The target is the mRNA interferase RelE from Acetobacter.

Target sequence: MTSKNEYGIEFSVSAKKEWDKLSGDIKKQFKKKLEKLRFDPYAAPRLRGDLHGLFKVKLRSSGFRMIYQVIDDEIVILILGVGKRNNDDIYTSMKTRI

Starting antibody Fv, with VH and VL each numbered sequentially: VH: EVQLQESGAELMKPGASVKISCKATGYTFTYEIFEWIKQRPGHSLEWIGEIVLFNGKTYYNEKVKGKVTFTADASSNTAYMQLSSLTSEDSAVYYCARYYEDDTYWGQGTTLTVSS VL: DIELTQSPATLSVTPGDSVSLSCRASQSVHRDLHWYQQKSHESPRLLIKYVTESSSGIPSRFSGSGSGTDFTLSINSVETEDFGVYFCQQTGSLPLTFGGGTKLDIK

Modelled complex:
Amino acid sequence: MTSKNEYGIEFSVSAKKEWDKLSGDIKKQFKKKLEKLRFDPYAAPRLRGDLHGLFKVKLRSSGFRMIYQVIDDEIVILILGVGKRNNDDIYTSMKTRI
Amino acid sequence: EVQLQESGAELMKPGASVKISCKATGYTFTYEIFEWIKQRPGHSLEWIGEIVLFNGKTYYNEKVKGKVTFTADASSNTAYMQLSSLTSEDSAVYYCARYYEDDTYWGQGTTLTVSS
Amino acid sequence: DIELTQSPATLSVTPGDSVSLSCRASQSVHRDLHWYQQKSHESPRLLIKYVTESSSGIPSRFSGSGSGTDFTLSINSVETEDFGVYFCQQTGSLPLTFGGGTKLDIK
Repeated sequence: MTSKNEYGIEFSVSAKKEWDKLSGDIKKQFKKKLEKLRFDPYAAPRLRGDLHGLFKVKLRSSGFRMIYQVIDDEIVILILGVGKRNNDDIYTSMKTRI
Repeated sequence: EVQLQESGAELMKPGASVKISCKATGYTFTYEIFEWIKQRPGHSLEWIGEIVLFNGKTYYNEKVKGKVTFTADASSNTAYMQLSSLTSEDSAVYYCARYYEDDTYWGQGTTLTVSS
Repeated sequence: DIELTQSPATLSVTPGDSVSLSCRASQSVHRDLHWYQQKSHESPRLLIKYVTESSSGIPSRFSGSGSGTDFTLSINSVETEDFGVYFCQQTGSLPLTFGGGTKLDIK
């Protein structure tokens, strides 16, 4: 019988820079979502198309998105990007980060 | 509101090729995915594949390998599906659907009839 | 390919009844399961995305539940406009697949 692992949270270089620019309120909202996802990282919506295999966390009221990858072998959620949905920049930039 | 307009109904002979268009109007985005779905009469929906508008990347259901080609024109926000070497098994309604940010909007469907 | 099995194939009800439609996946699709409605001679319409999230403009009488392999679409107090065919779709694995549909008929 196996127990669920608590996944670590890691940031790519690009994602860390984006995270550091967020307001404390936005960071708090993301941290709350990540607390649940650390025990079930597949519970978030999966991205489609050429980003299939990545996951999205959405802050509905603020329009912020966080994109992450699950690395099961390392028991890690790797955050690849954080930002607003403006002009799809967060999505179009993901190919250079994976 | 996003609206999808597909090209009109087609009557085709076996062995011919046809190109179905799907134009999105209204609110548009850079990172959109156009999906193509086949529905034969009395049957369920069958995913044919998709094209990512911004970079032209395509994904095909293995079942349609060699039958179908997707292209897109980002400047006109139009996706295309070409079916080749038509047979009666290709007779169906073909839907395009546009996916963006967890929302999917469907075109009206294009009826394709392949008949001797 | 992930196979989605819907049951029942047909469900006959009177307006005002509440119903539940089942969708079972051959392997886990986590929360990447969606529900569509298709009325006669119309294109499909997205009702519920990611198991529980209502699409824009969908009446509150439609709700979804489940996880992993077993999913349910519930319709509280069926209205005459609800008759048609309901499909589930998974987007967790390529190729994307649809269930065979459940036809909701008037009794």

Nothing here has been assayed: the structures and all effects on binding are a model's predictions.

## VH Y31A, VH D102E and VL H30N

The first mutant combines VH Y31A, VH D102E and VL H30N and is predicted to bind far worse than the starting Fv, which remains the working design. In CDR-H1, VH Y31 hydrogen-bonds to target D50 and lies against L51, D88, Y91 and T92; alanine only grazes that region. VH E102 keeps the salt bridges to target K56 and K58, and VL N30 still meets target Y42. The missing tyrosine is therefore the likeliest cause, although it is not changed alone.

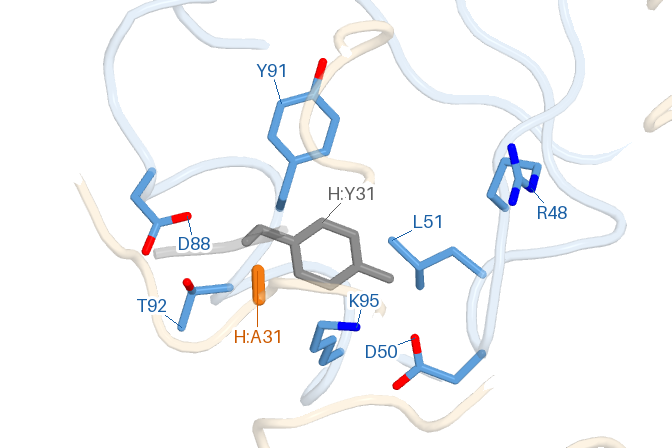
VH Y31A, with the old side chain in gray, the new one in orange, and target residues including D50, L51, D88 and Y91 in blue. Throughout, dashed lines are the polar contacts of just the one model drawn; the description keeps to bonds found in a majority of the models.

## VH Y100K and VL H30M

With VH Y100K and VL H30M, the Fv is far less likely to bind, by the model. VH Y100 in CDR-H3 contacts and hydrogen-bonds to target D88, while VL H30 in CDR-L1 rests on target Y42. The mutant cannot be placed reliably, so its contacts are unknown. A lysine may be unwelcome near target R85.

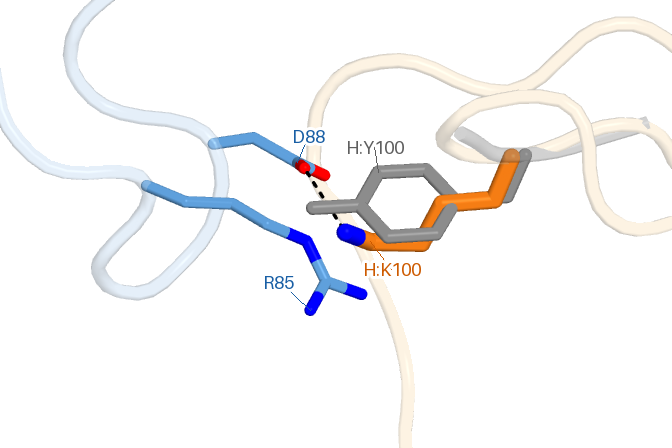
VH Y100K beside target R85 and D88.

## VH F29Y and VL L96F

The mutant pairing VH F29Y with VL L96F is predicted to bind better and becomes the working design. In CDR-L3, VL L96 hardly reaches target R48, whereas phenylalanine lies against both R48 and H52. An aromatic face suits these flat side chains, which plausibly explains the gain. VH residue 29 only brushes target D88 before and after, but a contribution from it cannot be excluded.

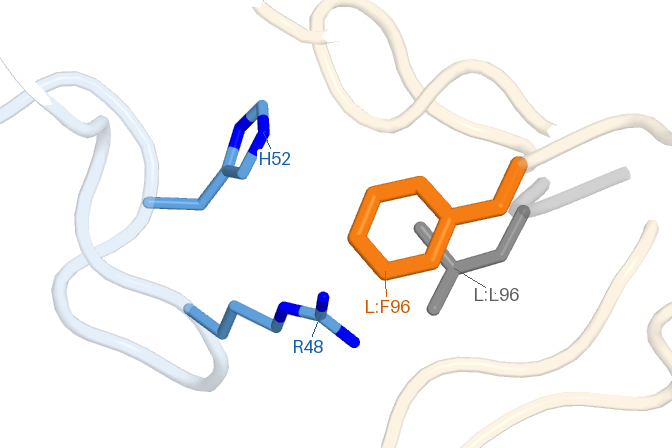
VL L96F with target R48 and H52.

## VH Y31F and VH I33H

Two CDR-H1 mutations, VH Y31F and VH I33H, give a mutant predicted to bind far worse. Without the hydroxyl, VH F31 loses the hydrogen bond to target D50 and trades contact with L51 and T92 for D88 and K95. VH H33 still touches target R48 and adds G49, but VH V52, F54 and K57 in CDR-H2 lose their contacts. Either the missing hydroxyl or the new histidine ring could be unsettling this patch.

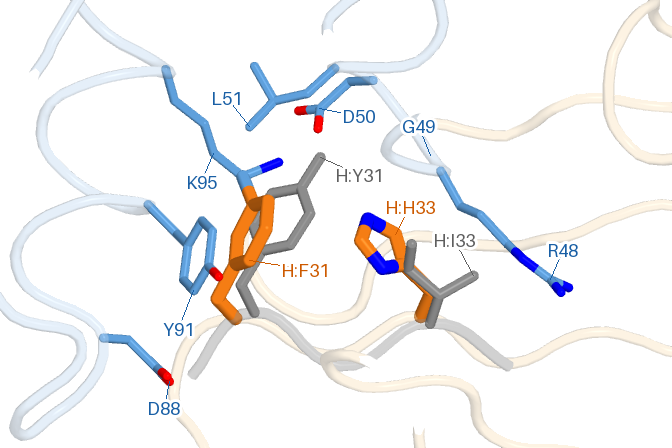
VH Y31F and VH I33H near target R48, G49, D50, L51 and Y91.

## VL H30V and VL F96T

By the model, VL H30V together with VL F96T makes binding far less likely. Valine preserves the contact of VL H30 with target Y42, but VL T96 has no stable partner where phenylalanine covered target R48 and H52. Threonine is probably too short to reach them, although the loss of the histidine may also matter.

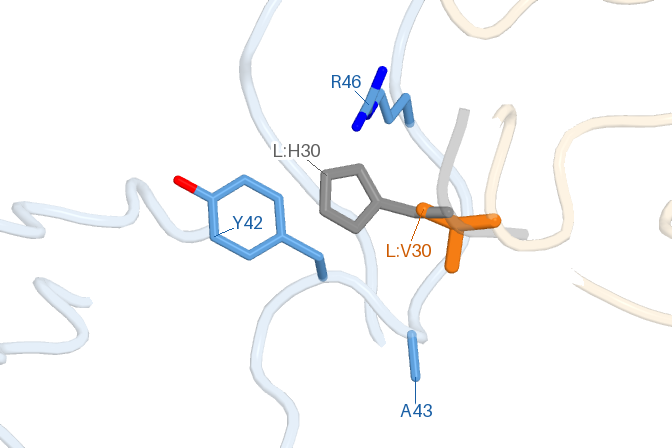
VL H30V beside target Y42, A43 and R46.

## VL T91I and VL S93D

The CDR-L3 mutant carrying VL T91I and VL S93D is predicted to bind much worse. Locally, little changes: VL residue 91 keeps its backbone hydrogen bond to target H52, and VL residue 93 still only skims that histidine. Elsewhere, the backbone bond from VL G92 to target R46 disappears, while VH E50 gains a salt bridge to target R48. These mixed changes do not explain so large a drop.

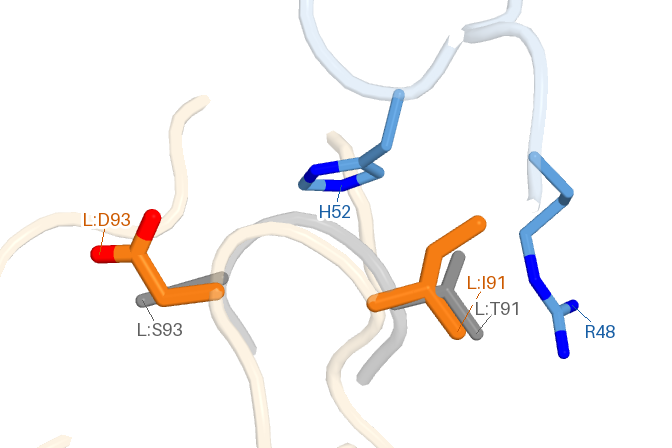
VL T91I and VL S93D with target R48 and H52.

## VH Y31A and VL E53H

When VH Y31A is paired with VL E53H, the mutant is predicted to bind worse. VH A31 offers only a backbone hydrogen bond to target D88 in place of the tyrosine's contacts with D50, L51, Y91 and T92. In CDR-L2, VL E53 forms a salt bridge with target R60, while the largely neutral histidine finds no lasting contact. Both losses plausibly contribute.

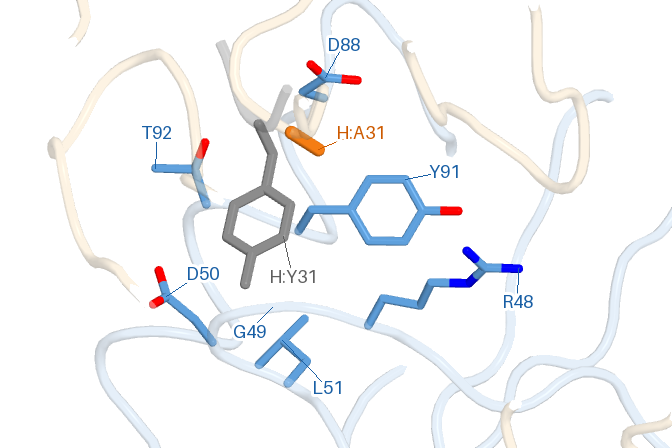
VH Y31A among target D50, L51, D88, Y91 and T92.

## VH Y99N, VH Y100F and VH D102K

Changing CDR-H3 with VH Y99N, VH Y100F and VH D102K leaves the Fv far less likely to bind, by the model. No dependable complex emerges, so only the old contacts offer clues. The mutations remove a ring from target R48, a hydroxyl from beside target D88, and an acid from target K56 and K58. Putting a positive charge next to those lysines is likely to be repulsive.

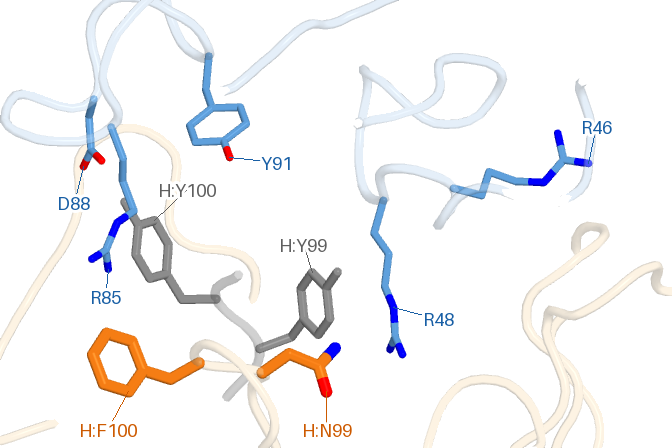
VH Y99N and VH Y100F, superimposed on the working design's pose, with target R46, R48, R85, D88 and Y91.

## VL Y50M, VL G92W and VL S93L

A mutant with VL Y50M, VL G92W and VL S93L is predicted to bind about as well as the working design, and is not carried forward. VL M50 takes over the tyrosine's contact with target P45, and VL L93 stays peripheral. VL W92 keeps the backbone bond to target R46, adds one to H52, and spreads over Y42, R46 and F55. However, VL D32 loses its salt bridge to target R46 and VL T91 its bond to target H52, so gains and losses may cancel.

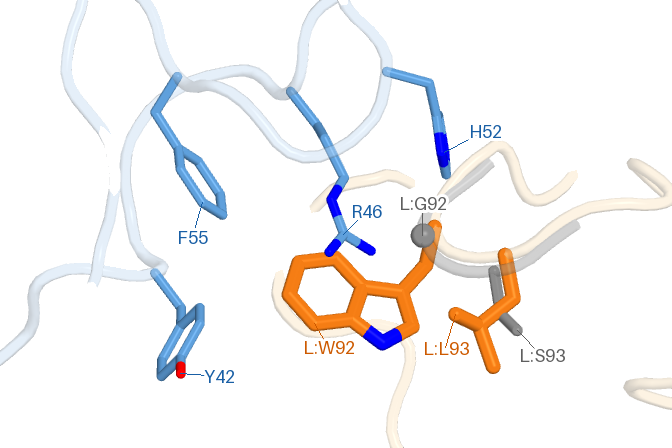
VL G92W and VL S93L with target Y42, R46, H52 and F55.

## VH Y99F, VH E101T and VL F96I

Binding is predicted to be far worse with VH Y99F, VH E101T and VL F96I, and the model settles on no trustworthy arrangement. In the working design, VH E101 in CDR-H3 forms salt bridges with target K56 and R65 and a hydrogen bond with Y91. Threonine cannot supply that charge, which is a likely cause. The other mutations both alter side chains lying against target R48 and may add to the cost.

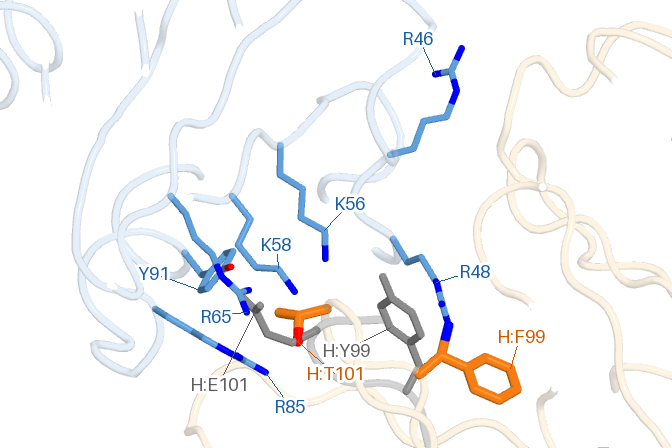
VH E101T and VH Y99F near target R48, K56, R65, R85 and Y91.

## VH F54H, VH E101V and VL G92D

The combination of VH F54H, VH E101V and VL G92D is also far less likely to bind, by the model. Its placement is too uncertain to assign new contacts. Valine again removes the acid facing target K56 and R65, consistent with a need for negative charge there. Effects from replacing VH F54, which touches target T92, or VL G92, whose backbone bonds to target R46, cannot be separated out.

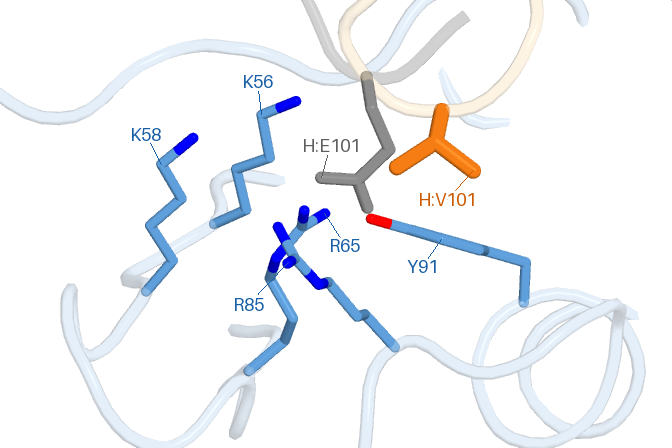
VH E101V with target K56, K58, R65, R85 and Y91.

## VH E101D and VL F96L

VH E101D with the reversion VL F96L leaves predicted binding essentially unchanged, and the working design stays as it is. The shorter acid keeps the bonds to target K56, R65 and Y91 and adds a salt bridge to R85. VH D103 also pairs with target R85, and VH Y100 moves from target D88 to R85 and Y91. Meanwhile, VL L96 gives up most of the ring's contact with target R48 and H52, possibly offsetting a gain in CDR-H3.

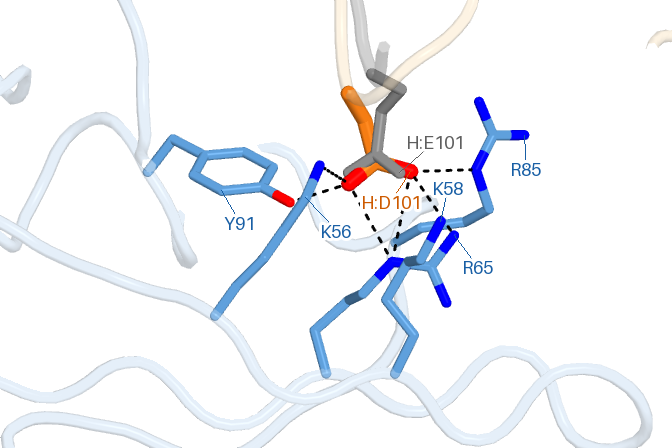
VH E101D among target K56, K58, R65, R85 and Y91.

## VH T30K, VH E101D and VL T91S

Combined with VH T30K and VL T91S, VH E101D yields a mutant predicted to bind better, and all three mutations enter the working design. VH D101 again bridges target K56, R65 and R85, and VH Y100 shifts as before, this time with VL F96 present. VH K30 stays against target D88, while VL S91 loses the backbone bond to target H52. The aspartate's fit to this basic cluster is a reasonable explanation, though the other mutations may share the credit.

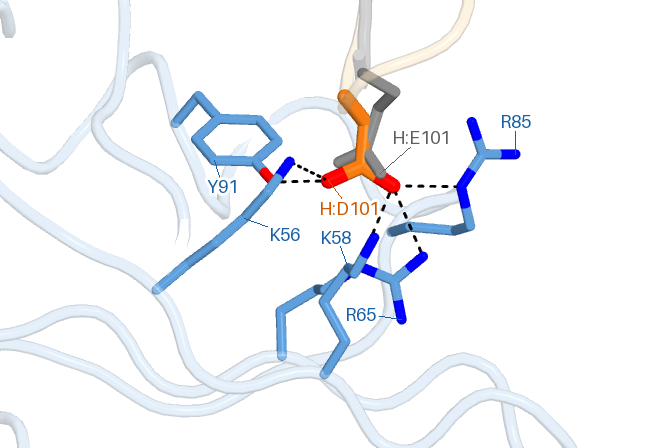
VH E101D facing target K56, K58, R65, R85 and Y91.

## VH F54V and VL F96Y

The mutant bearing VH F54V and VL F96Y is about equally likely to bind, by the model, and is not retained. The smaller VH V54 loses the phenylalanine's contact with target T92. VL Y96 remains on target R48 but no longer lies against H52. This suggests that neither lost contact is essential.

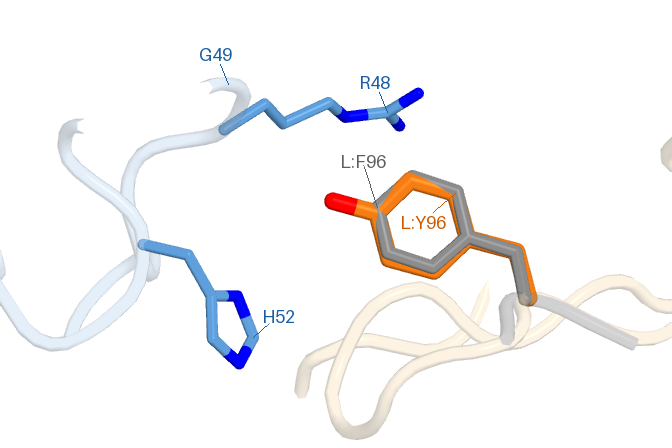
VL F96Y beside target R48, G49 and H52.

## VH F54Y and VL R31S

With VH F54Y and VL R31S, the Fv is predicted to bind better, and this mutant becomes the working design. VH Y54 keeps the contact with target T92. In CDR-L1, VL R31 leans on target A43, whereas serine hydrogen-bonds to its backbone. That bond, or the removal of a positive charge near a basic surface, may help, but neither mutation is tested alone. Elsewhere, VH K30 gains a salt bridge to target D89, and VL D32 loses one to target R46.

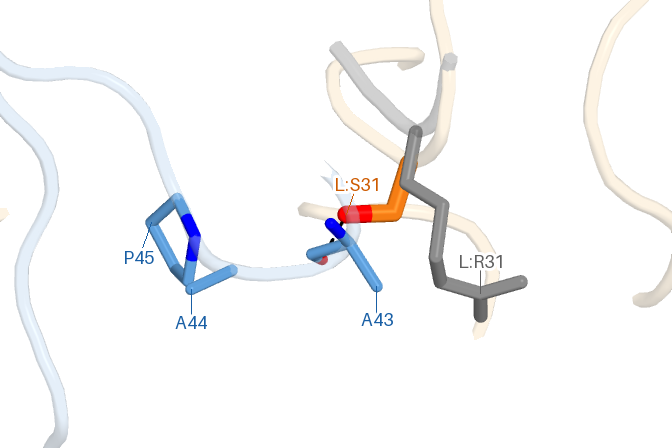
VL R31S with target A43, A44 and P45.

## VH Y31L, VH Y99W and VL K49R

Introducing VH Y31L, VH Y99W and VL K49R makes the Fv much less likely to bind, by the model. In the working design, VH Y31 hydrogen-bonds to the target D50 side chain and the backbone of R48, D50 and L51. Leucine has no polar group for this and retains only contact with target Y91. VH W99 stays on target R48. In the framework, VL R49 brings a positive charge close to target K58, where the lysine had no stable contact. Lost hydrogen bonds and repulsion probably both count.

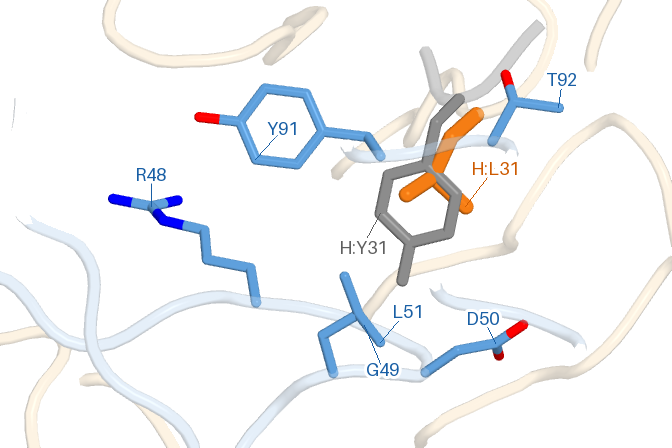
VH Y31L near target R48, D50, L51, Y91 and T92.

## VH Y54Q, VL S91D and VL L94M

The mutant with VH Y54Q, VL S91D and VL L94M is predicted to bind worse. VL D91 forms a salt bridge with target R48, which serine scarcely reached, and VL M94 preserves the leucine's contact with target H52. VH Q54 largely withdraws from target T92, and VH K30 loses its bridge to target D89. The cause is unclear, but another acid may add little when target R48 already pairs with VH E35.

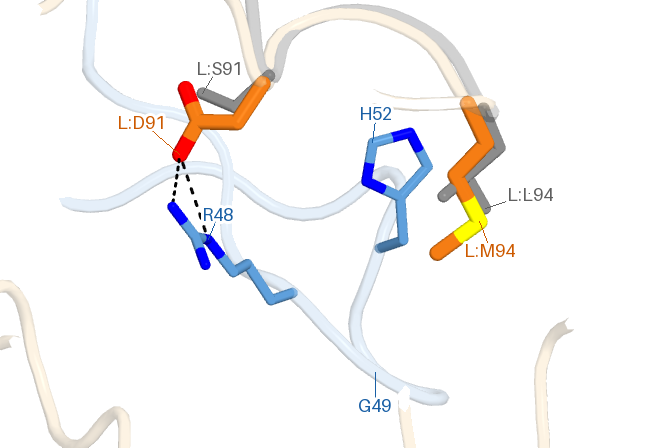
VL S91D and VL L94M with target R48, G49 and H52.

## VH K57Y, VL Y50F and VL S91N

Far worse binding is predicted for VH K57Y combined with VL Y50F and VL S91N. VH Y57 loses the lysine's contact with target D50, VL F50 leaves target P45, and VL N91 remains marginal near target R48. The whole Fv shifts, and VH K30 loses its bonds to target D88 and D89. The contacts do not reveal which mutation drives the movement.

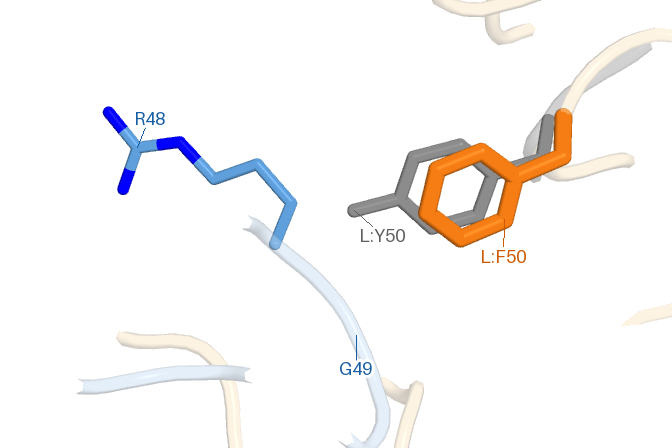
VL Y50F, with the working design superimposed on the mutant's pose, and target R48 and G49.

## The final design

The best design overall is the mutant that introduces VH F54Y and VL R31S. It also carries VH F29Y, T30K and E101D and VL T91S and L96F, and is predicted to bind far better than the starting Fv, with a confidently modelled interface.

Final sequence: VH: EVQLQESGAELMKPGASVKISCKATGYTYKYEIFEWIKQRPGHSLEWIGEIVLYNGKTYYNEKVKGKVTFTADASSNTAYMQLSSLTSEDSAVYYCARYYDDDTYWGQGTTLTVSS VL: DIELTQSPATLSVTPGDSVSLSCRASQSVHSDLHWYQQKSHESPRLLIKYVTESSSGIPSRFSGSGSGTDFTLSINSVETEDFGVYFCQQSGSLPFTFGGGTKLDIK

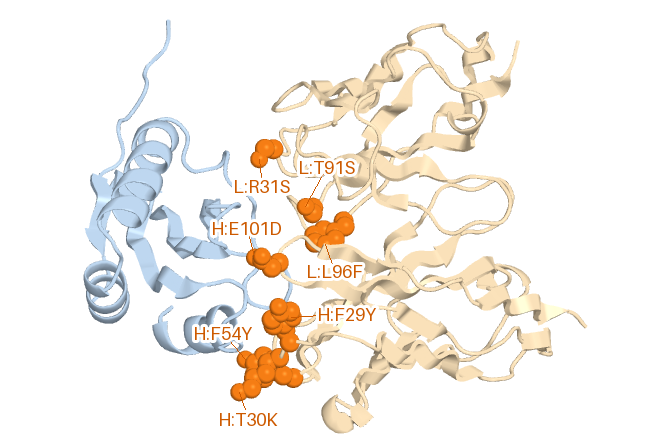
The final complex, with RelE in pale blue, the Fv in pale orange, and side chains that differ from the start as orange spheres.

## What RelE wants from a binder

The predictions favor acids facing the basic patch of target K56, K58, R60, R65 and R85, supplied by VH D101, D102 and D103 and VL E53. At VH position 101, either acid serves, with aspartate apparently preferred. They also favor tyrosine at VH position 31, where it both bonds to the target loop around D50 and lies against target L51, Y91 and T92. Every mutant replacing it is predicted to bind worse, though each carries other changes.

Target R48 is best served by the acid VH E35 with VH I33, VH Y99 and an aromatic ring at VL position 96 around it. At the edges, the favored design has small serines at VL positions 31 and 91, VH K30 near target D89, VH Y54 on target T92, and VL H30 on target Y42.

Because the mutations come in groups, the warnings are inferences. The predictions argue against removing acids from CDR-H3, adding positive charge near the basic patch, replacing VH Y31 or VL H30, and placing threonine or isoleucine at VL position 96. Extra contact, as with VL W92 or VL D91, does not by itself ensure better predicted binding.